The target is a bacterial DUF433 domain-containing protein.

Target sequence: MSKESVIIEHIEITPGVLGGKPCISGHRIAVEYIAEMYLKMGISIEEIAGKYDLPLASVHAAMTYYYDHRQEIDRRTAESRARVEELKRNSPPSPLQEKLRAIRGE

Starting antibody Fv, with each chain numbered sequentially: VH: QITLKESGPTLVKPTQTLTLTCTFSGFSLSTDRVGVSWIRQPPGKALEWLASITRRDSKFNNPSLKSRLTVTKDTSKNQVVLTMTNMDPVDTATYYCARTRKGTFKLGDFEVWGQGTLVTVSS VL: DIQMTQSPSSLSTSVGDRVTITCRASQGIDDDLAWYQQKPGKAPKLLIYAADDLQSGVASRFSGSGSGTDFTFTISSLQPEDVATYFCQQDFGLSVTFGQGTKLEIK

Here is the predicted structure of the unmutated complex.
Amino acid sequence: MSKESVIIEHIEITPGVLGGKPCISGHRIAVEYIAEMYLKMGISIEEIAGKYDLPLASVHAAMTYYYDHRQEIDRRTAESRARVEELKRNSPPSPLQEKLRAIRGE
Amino acid sequence: QITLKESGPTLVKPTQTLTLTCTFSGFSLSTDRVGVSWIRQPPGKALEWLASITRRDSKFNNPSLKSRLTVTKDTSKNQVVLTMTNMDPVDTATYYCARTRKGTFKLGDFEVWGQGTLVTVSS
Amino acid sequence: DIQMTQSPSSLSTSVGDRVTITCRASQGIDDDLAWYQQKPGKAPKLLIYAADDLQSGVASRFSGSGSGTDFTFTISSLQPEDVATYFCQQDFGLSVTFGQGTKLEIK
Repeated sequence: MSKESVIIEHIEITPGVLGGKPCISGHRIAVEYIAEMYLKMGISIEEIAGKYDLPLASVHAAMTYYYDHRQEIDRRTAESRARVEELKRNSPPSPLQEKLRAIRGE
Repeated sequence: QITLKESGPTLVKPTQTLTLTCTFSGFSLSTDRVGVSWIRQPPGKALEWLASITRRDSKFNNPSLKSRLTVTKDTSKNQVVLTMTNMDPVDTATYYCARTRKGTFKLGDFEVWGQGTLVTVSS
Repeated sequence: DIQMTQSPSSLSTSVGDRVTITCRASQGIDDDLAWYQQKPGKAPKLLIYAADDLQSGVASRFSGSGSGTDFTFTISSLQPEDVATYFCQQDFGLSVTFGQGTKLEIK
């Protein structure tokens, strides 16, 4: 009997939604956001699911996706932070508008 | 039309337990993807979130008041109940219940509010 | 616990002026920020959610911007009915925190 791959239906990538980041299906909740709450803030899977009214399967799928793509997701986050820091160093003493554009990645 | 209304005592003595009921209509806390929260505001001061309860009965309390707060729901009566123990004069405030935006998956974004009830804590 | 610091605490300006209020979070909160208007004796009214999304039925002169830690609320042209106290609110993580408020008055 040959093996059959199964599809995880909880995660989607939609062009134009959060810059194409992997998200919980039908929601604007990025996988990296779930990973930050779980890994950095110490919030349990059950608490995340409760807050967002999500099936436990969706939150577990987000973490599975994160671990399968960890290097890429973490690289994107580090590059976004480095770009913001570069813009801060190179900006004149400027009003909040310049800071907001840098934060939004514009 | 969606409404929420706070009910309960308007005067309590220090050390007493406050029980407030939020009675709502126009939505279901068993089927709608919303949450109901309690927020208070001392006269002339900032809003302070107290507690939230979701359709799935997940409960979240303000950590600075955590041991004093209990939130429960009775979906058959369209009610959410807040209990707050060991009341003190500093707890004098207007107490609101509020519902999140429908379809939201957040504790905040309070779209619909009750009118509020002033609770005075005094000897 | 995530603290929200609003600036200024009060503001007095003229009808037709642009009003800007800022809110700073003590840590990154992504775009999990809302803005509320509260008139005396009334419950707060949600104006903006997700940092920059206008709530249904809210006038287009109200807007929000920002992400991460620094957020801005703007009234493009102040109207007499905009006299109120304005609050920001975050709900990142497991709690909800409000800013201390900005009281807006007309000169």

All structures and binding effects here are inferred by computation, and none has been measured.

What happens when the starting design takes heavy T104D + light F92R? Predicted affinity increases, and this design becomes the running best. In CDR-H3, heavy Thr104 has no lasting contact, whereas Asp104 hydrogen-bonds to target His27 and the backbone of target Arg28. In CDR-L3, light Phe92 lies against target Tyr33, Glu36 and Met41; arginine gives up Tyr33 but forms a salt bridge with Glu36. Since the replacements arrive together, neither can claim the gain alone.

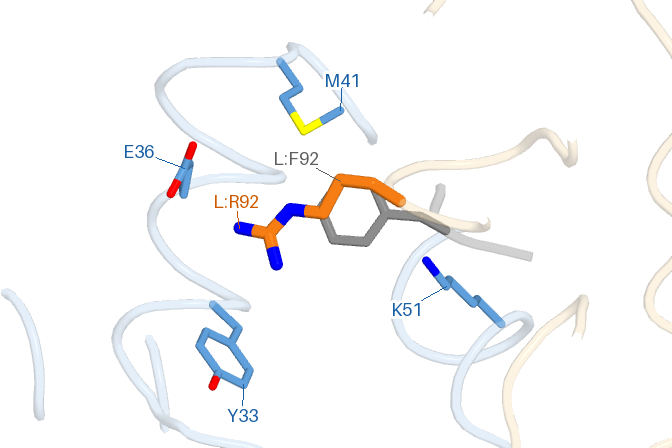
Light F92R with target Tyr33, Glu36, Met41 and Lys51, showing the old side chain in gray, the new in orange and the target residues in blue. The close-ups each come from a single predicted structure, whose polar contacts are dashed; the text goes by what most predictions agree on, which may be fewer bonds.

How does that design respond to heavy F60D + heavy F105D + light D31M? Predicted binding is far weaker. Beforehand, heavy Phe60 rests on target Gly50 and Lys51, heavy Phe105 covers target Lys51 and Tyr52, and light Asp31 only grazes target Tyr33. The variant cannot be placed reliably, so its contacts are unknown. Exchanging aromatic rings for small charged groups plausibly costs more packing than a nearby lysine can repay.

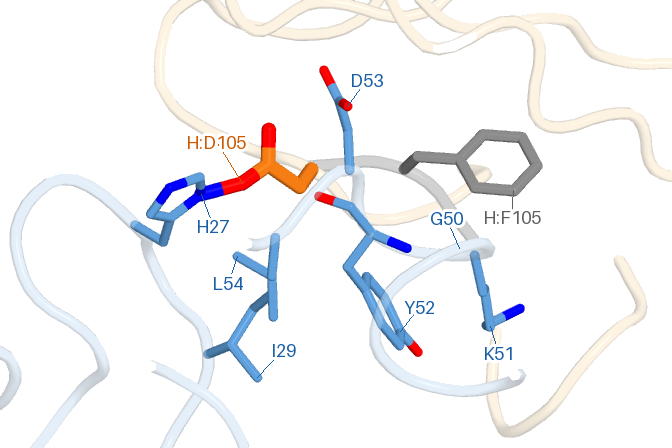
Heavy F105D amid target residues including His27, Lys51, Tyr52 and Asp53.

What would you expect from heavy R33T + light G93M? The design scores far below the running best, with no dependable binding geometry. Heavy Arg33, in CDR-H1, had offered hydrogen bonds and a salt bridge to target Asp53, while the backbone of light Gly93 had hydrogen-bonded to target Lys51. Glycine fits spaces and backbone shapes that methionine may not, although its role is not isolated here.

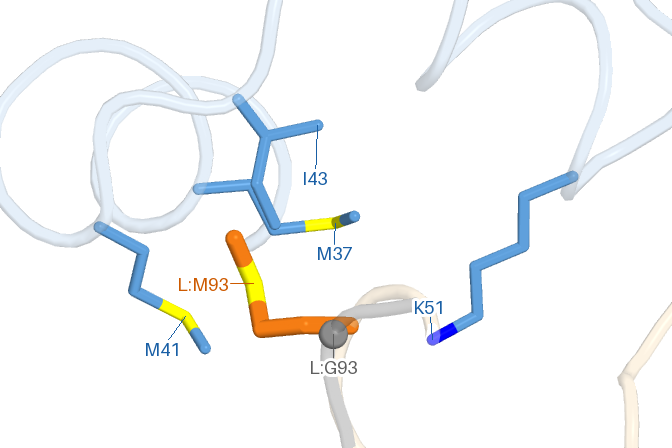
Light G93M laid onto the earlier pose, near target Met37, Met41, Ile43 and Lys51.

Where does heavy D104Y + heavy L107I + light R92F lead? Predicted affinity decreases. Heavy Tyr104 still leans on target His27 but lacks the aspartate's hydrogen bonds. Heavy Ile107 meets target Lys51 much as leucine does, and light Phe92 trades the salt bridge to target Glu36 for contact with Tyr33. The bulky tyrosine may suit its polar surroundings poorly, but any of the replacements could contribute.

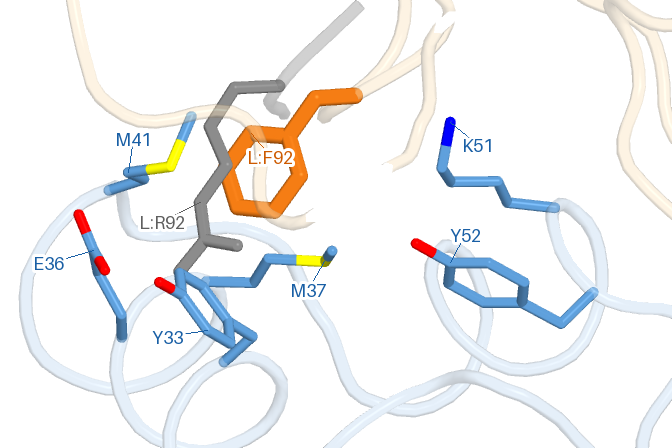
Light R92F beside target residues including Tyr33, Glu36, Met37 and Met41.

And heavy R33Q + heavy R55G + light R92Y? This combination is predicted to diminish binding sharply. It removes the salt bridges from heavy Arg33 and Arg55 to target Asp53, along with that from light Arg92 to target Glu36. Losing so much charge pairing at once is a reasonable explanation, though the modelled complex is too uncertain to show what the neutral newcomers do.

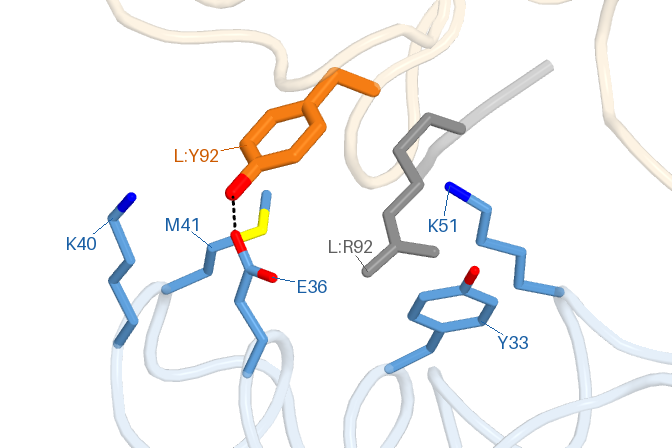
Light R92Y with target Tyr33, Glu36, Lys40, Met41 and Lys51.

What comes of heavy F105M + light D32S + light R92F? Predicted binding is stronger, and all three replacements carry forward. The antibody shifts on the target, and flexible heavy Met105 lies along target Tyr52 and Asp53, where phenylalanine had met Lys51 and Tyr52. Light Phe92 gives up arginine's salt bridge but spreads over target Tyr33, Glu36, Met37 and Met41, a largely nonpolar helical patch that should suit a ring. Light position 32 has no persistent contact before or after, so contacts do not reveal its part.

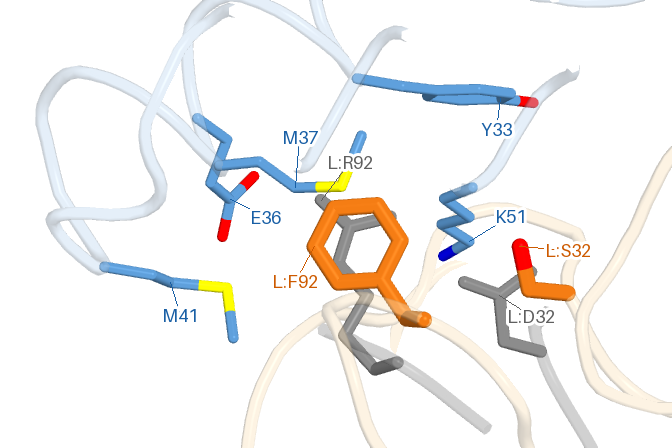
Light R92F + light D32S, shown with target Tyr33, Glu36, Met37, Met41 and Lys51.

How does heavy K106Y + light F92M + light G93F fare? It scores far below the running best. Heavy Tyr106 reaches target Tyr52, where lysine had only brushed Lys51. Light Met92 keeps just Tyr33 of the target's helical patch, while light Phe93 settles on Tyr33 and Glu36 and loses glycine's backbone hydrogen bond to target Lys51. The pose also moves, suggesting that the added rings cannot make up for a disturbed CDR-L3.

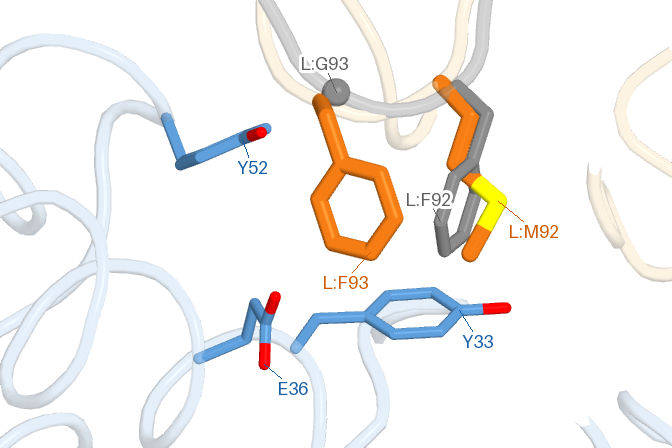
Light G93F + light F92M near target Tyr33, Glu36 and Tyr52, with the old binder laid onto the new pose.

What about heavy F60Y + light G93D? Predicted affinity decreases steeply, and no trustworthy pose emerges. Tyrosine adds a hydroxyl to the heavy-chain ring that sits on target Gly50 and Lys51, and aspartate adds bulk and charge where the light backbone bonds to that same lysine. Methionine, phenylalanine and aspartate at light 93 have all accompanied large losses, which suggests a need for glycine, although each came with other replacements.

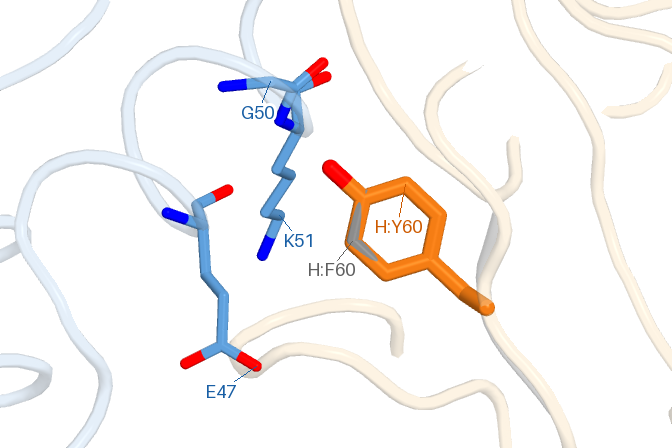
Heavy F60Y laid onto the earlier pose, beside target Glu47, Gly50 and Lys51.

Which way does heavy R55K + light F92E move the prediction? Predicted binding is much weaker. Heavy Lys55 touches target Asp53 without arginine's salt bridge. Light Glu92 hydrogen-bonds to target Tyr33 and, through its backbone, to Lys51, but it loses the ring's broad packing and brings a negative charge close to target Glu36. Repulsion and the lost interactions probably outweigh the new bonds.

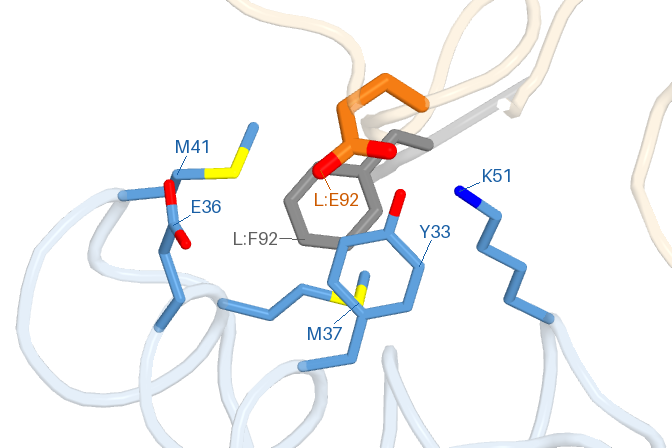
Light F92E among target Tyr33, Glu36, Met37, Met41 and Lys51.

What follows from heavy R56K + heavy D104G? The design scores below the running best. Heavy Lys56 preserves arginine's packing and salt bridge with target Asp53. Heavy Gly104 loses the hydrogen bonds to target His27 and Arg28 and, in a shifted pose, merely skims target Lys51, Tyr52 and Asp53. The contacts do not settle whether the lysine, the glycine or their combination is responsible.

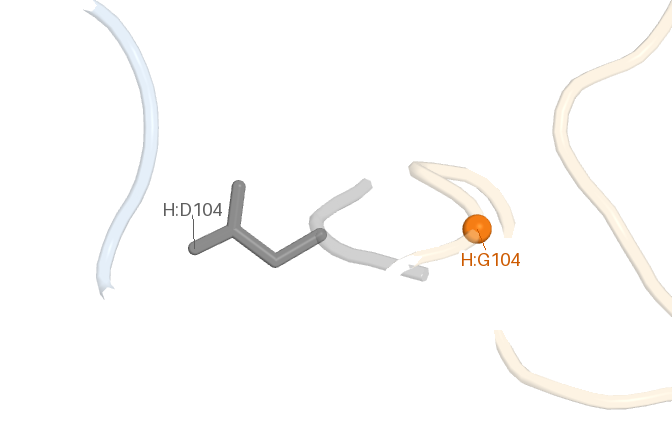
Heavy D104G with the old binder laid onto the new pose and no target residue near enough to draw.

What do you make of light D30F + light A50M? The pair is predicted to boost binding, and both replacements join the running best. In CDR-L1, light Asp30 touches target Tyr33 but sits near the similarly charged Glu36. Phenylalanine removes that charge and lies across target Glu32, Tyr33 and Glu36. Light Met50, like alanine, makes only glancing contact, so position 30 is the likelier contributor, though it is not tested alone. Farther away, light framework residues Leu11 and Asp17 pick up target Leu96 and Lys99, respectively.

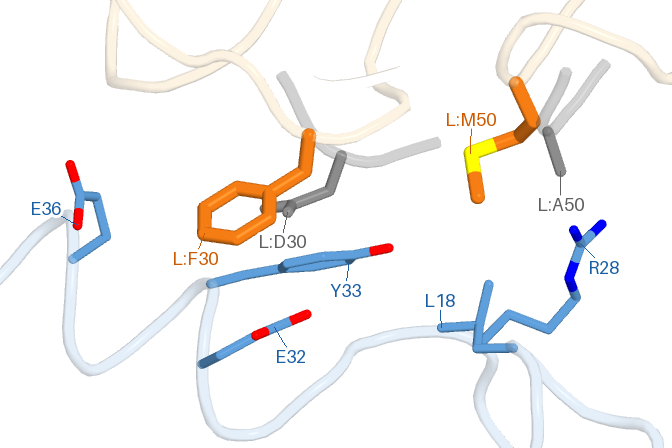
Light D30F + light A50M with target Leu18, Arg28, Glu32, Tyr33 and Glu36.

How does heavy R33Y + heavy L107V compare? Predicted affinity is about the same, so the running best stands. Heavy Tyr33 stays against target Asp53 without arginine's salt bridge or its hydrogen bonds to the target backbone, and heavy 107 hardly reaches target Lys51 as either leucine or valine. Heavy Arg33 thus seems replaceable, perhaps because heavy Arg55 and Arg56 still pair with the same aspartate.

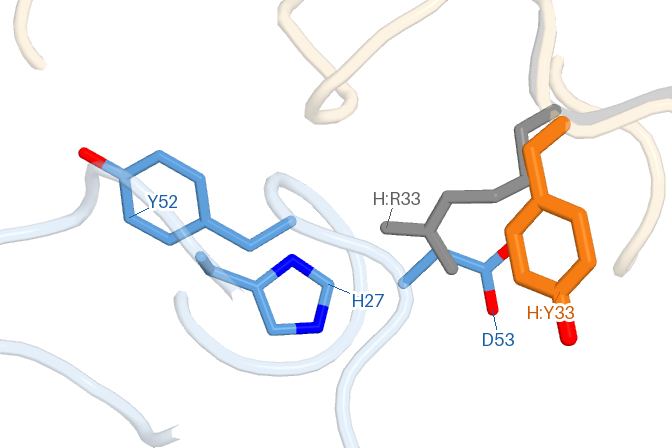
Heavy R33Y next to target His27, Tyr52 and Asp53.

What is the effect of light F30S + light M50A? Predicted binding is weaker. Light Ser30 retains target Tyr33 but loses Glu32 and Glu36, while light Ala50 gives up only faint contacts with target Leu18 and Tyr33. Serine is uncharged, so the result hints that phenylalanine offers useful surface coverage beyond relief from repulsion, though a contribution from methionine remains possible.

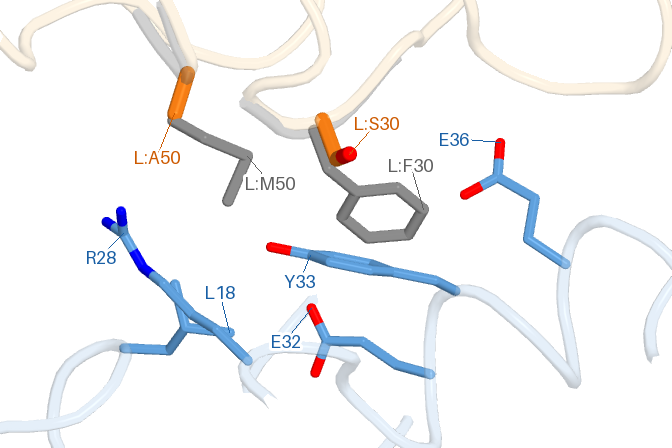
Light F30S + light M50A near target Leu18, Arg28, Glu32, Tyr33 and Glu36.

Where would you place heavy S58N + light L94R? It scores roughly level with the running best and is not kept. Heavy Asn58 sits on target Gly50 as serine does. Light Arg94 maintains leucine's contacts with target Ile43 and Glu47 and adds a salt bridge to the latter. Such a bridge may bring little net benefit, since both charges must shed some water to pair.

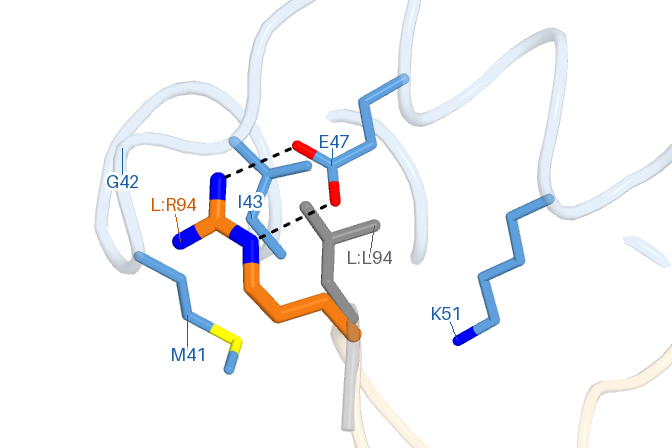
Light L94R with target Met41, Gly42, Ile43, Glu47 and Lys51.

What does heavy R56G + light F30V + light D53L do? Predicted affinity decreases. Heavy Gly56 loses the salt bridge to target Asp53, and the smaller light Val30 keeps target Glu32 and Tyr33 but misses Glu36. The light chain's own Asp53, in CDR-L2, had paired with target Arg28, which leucine scarcely touches. Each replacement removes an interaction, so the cost may be shared.

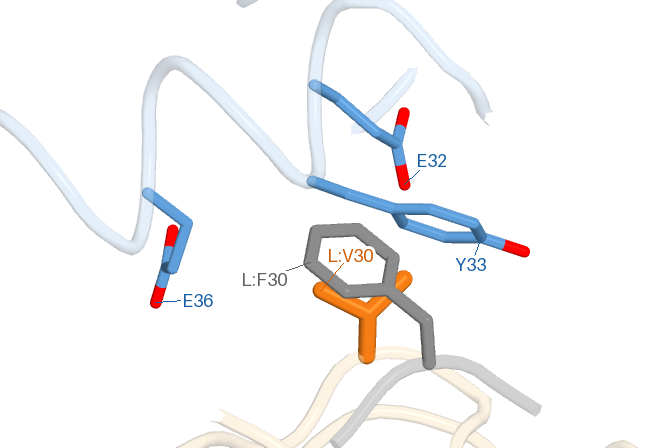
Light F30V beside target Glu32, Tyr33 and Glu36.

And how does heavy R33S + heavy D104G turn out? Predicted binding is essentially unchanged, and the running best stays. Heavy Ser33 hydrogen-bonds to target Asp53 in place of arginine's wider network, while heavy Gly104 loses target His27 and Arg28 and finds no stable partner. The aspartate's hydrogen bonds therefore look dispensable here. That casts some suspicion on heavy R56K in the earlier glycine design, despite its preserved salt bridge.

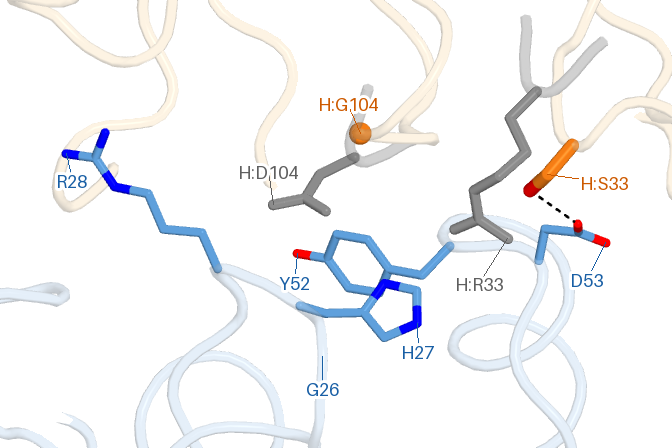
Heavy R33S + heavy D104G with target Gly26, His27, Arg28, Tyr52 and Asp53.

The best design overall carries heavy T104D + heavy F105M + light D30F + light D32S + light A50M, with light 92 back at its starting phenylalanine. Its predicted binding is far stronger than that of the start, and its interface is modelled with confidence.

Final sequence: VH: QITLKESGPTLVKPTQTLTLTCTFSGFSLSTDRVGVSWIRQPPGKALEWLASITRRDSKFNNPSLKSRLTVTKDTSKNQVVLTMTNMDPVDTATYYCARTRKGDMKLGDFEVWGQGTLVTVSS VL: DIQMTQSPSSLSTSVGDRVTITCRASQGIFDSLAWYQQKPGKAPKLLIYMADDLQSGVASRFSGSGSGTDFTFTISSLQPEDVATYFCQQDFGLSVTFGQGTKLEIK

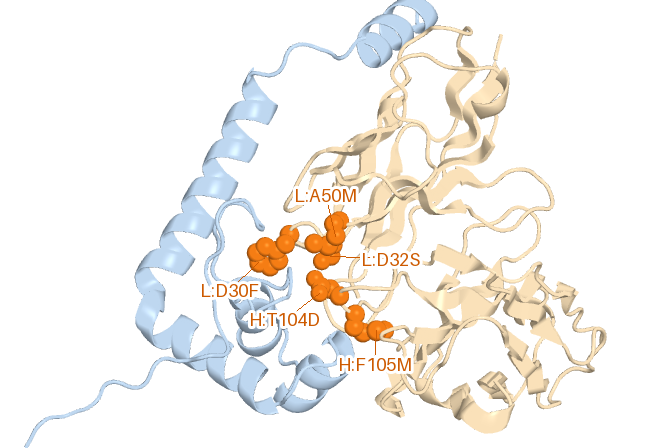
The whole final complex, with the target in pale blue, the binder in pale orange and side chains that differ from the start as orange spheres.

So what does this target want from a binder? The predictions favor aromatic rings at light 30 and 92, covering the target's helical surface from Glu32 to Met41. Around target Lys51, they favor glycine at light 93, with its backbone hydrogen bond, and phenylalanine at heavy 60. Target Asp53 appears best served by arginines at heavy 55 and 56, with a flexible nonpolar side chain such as heavy Met105 alongside. Aspartates at heavy 104 and light 53 suit the target's His27 and Arg28 loop, although heavy 104 can accept glycine in at least one setting. Heavy 33, 58 and 107 and light 94 also show room for variation.

The predictions argue against negative charge near target Glu36, any side chain at light 93, acids in place of the packing residues at heavy 60 and 105, and stripping arginines from CDR-H2. Because every design changes several residues at once, each of these preferences is an inference from combinations.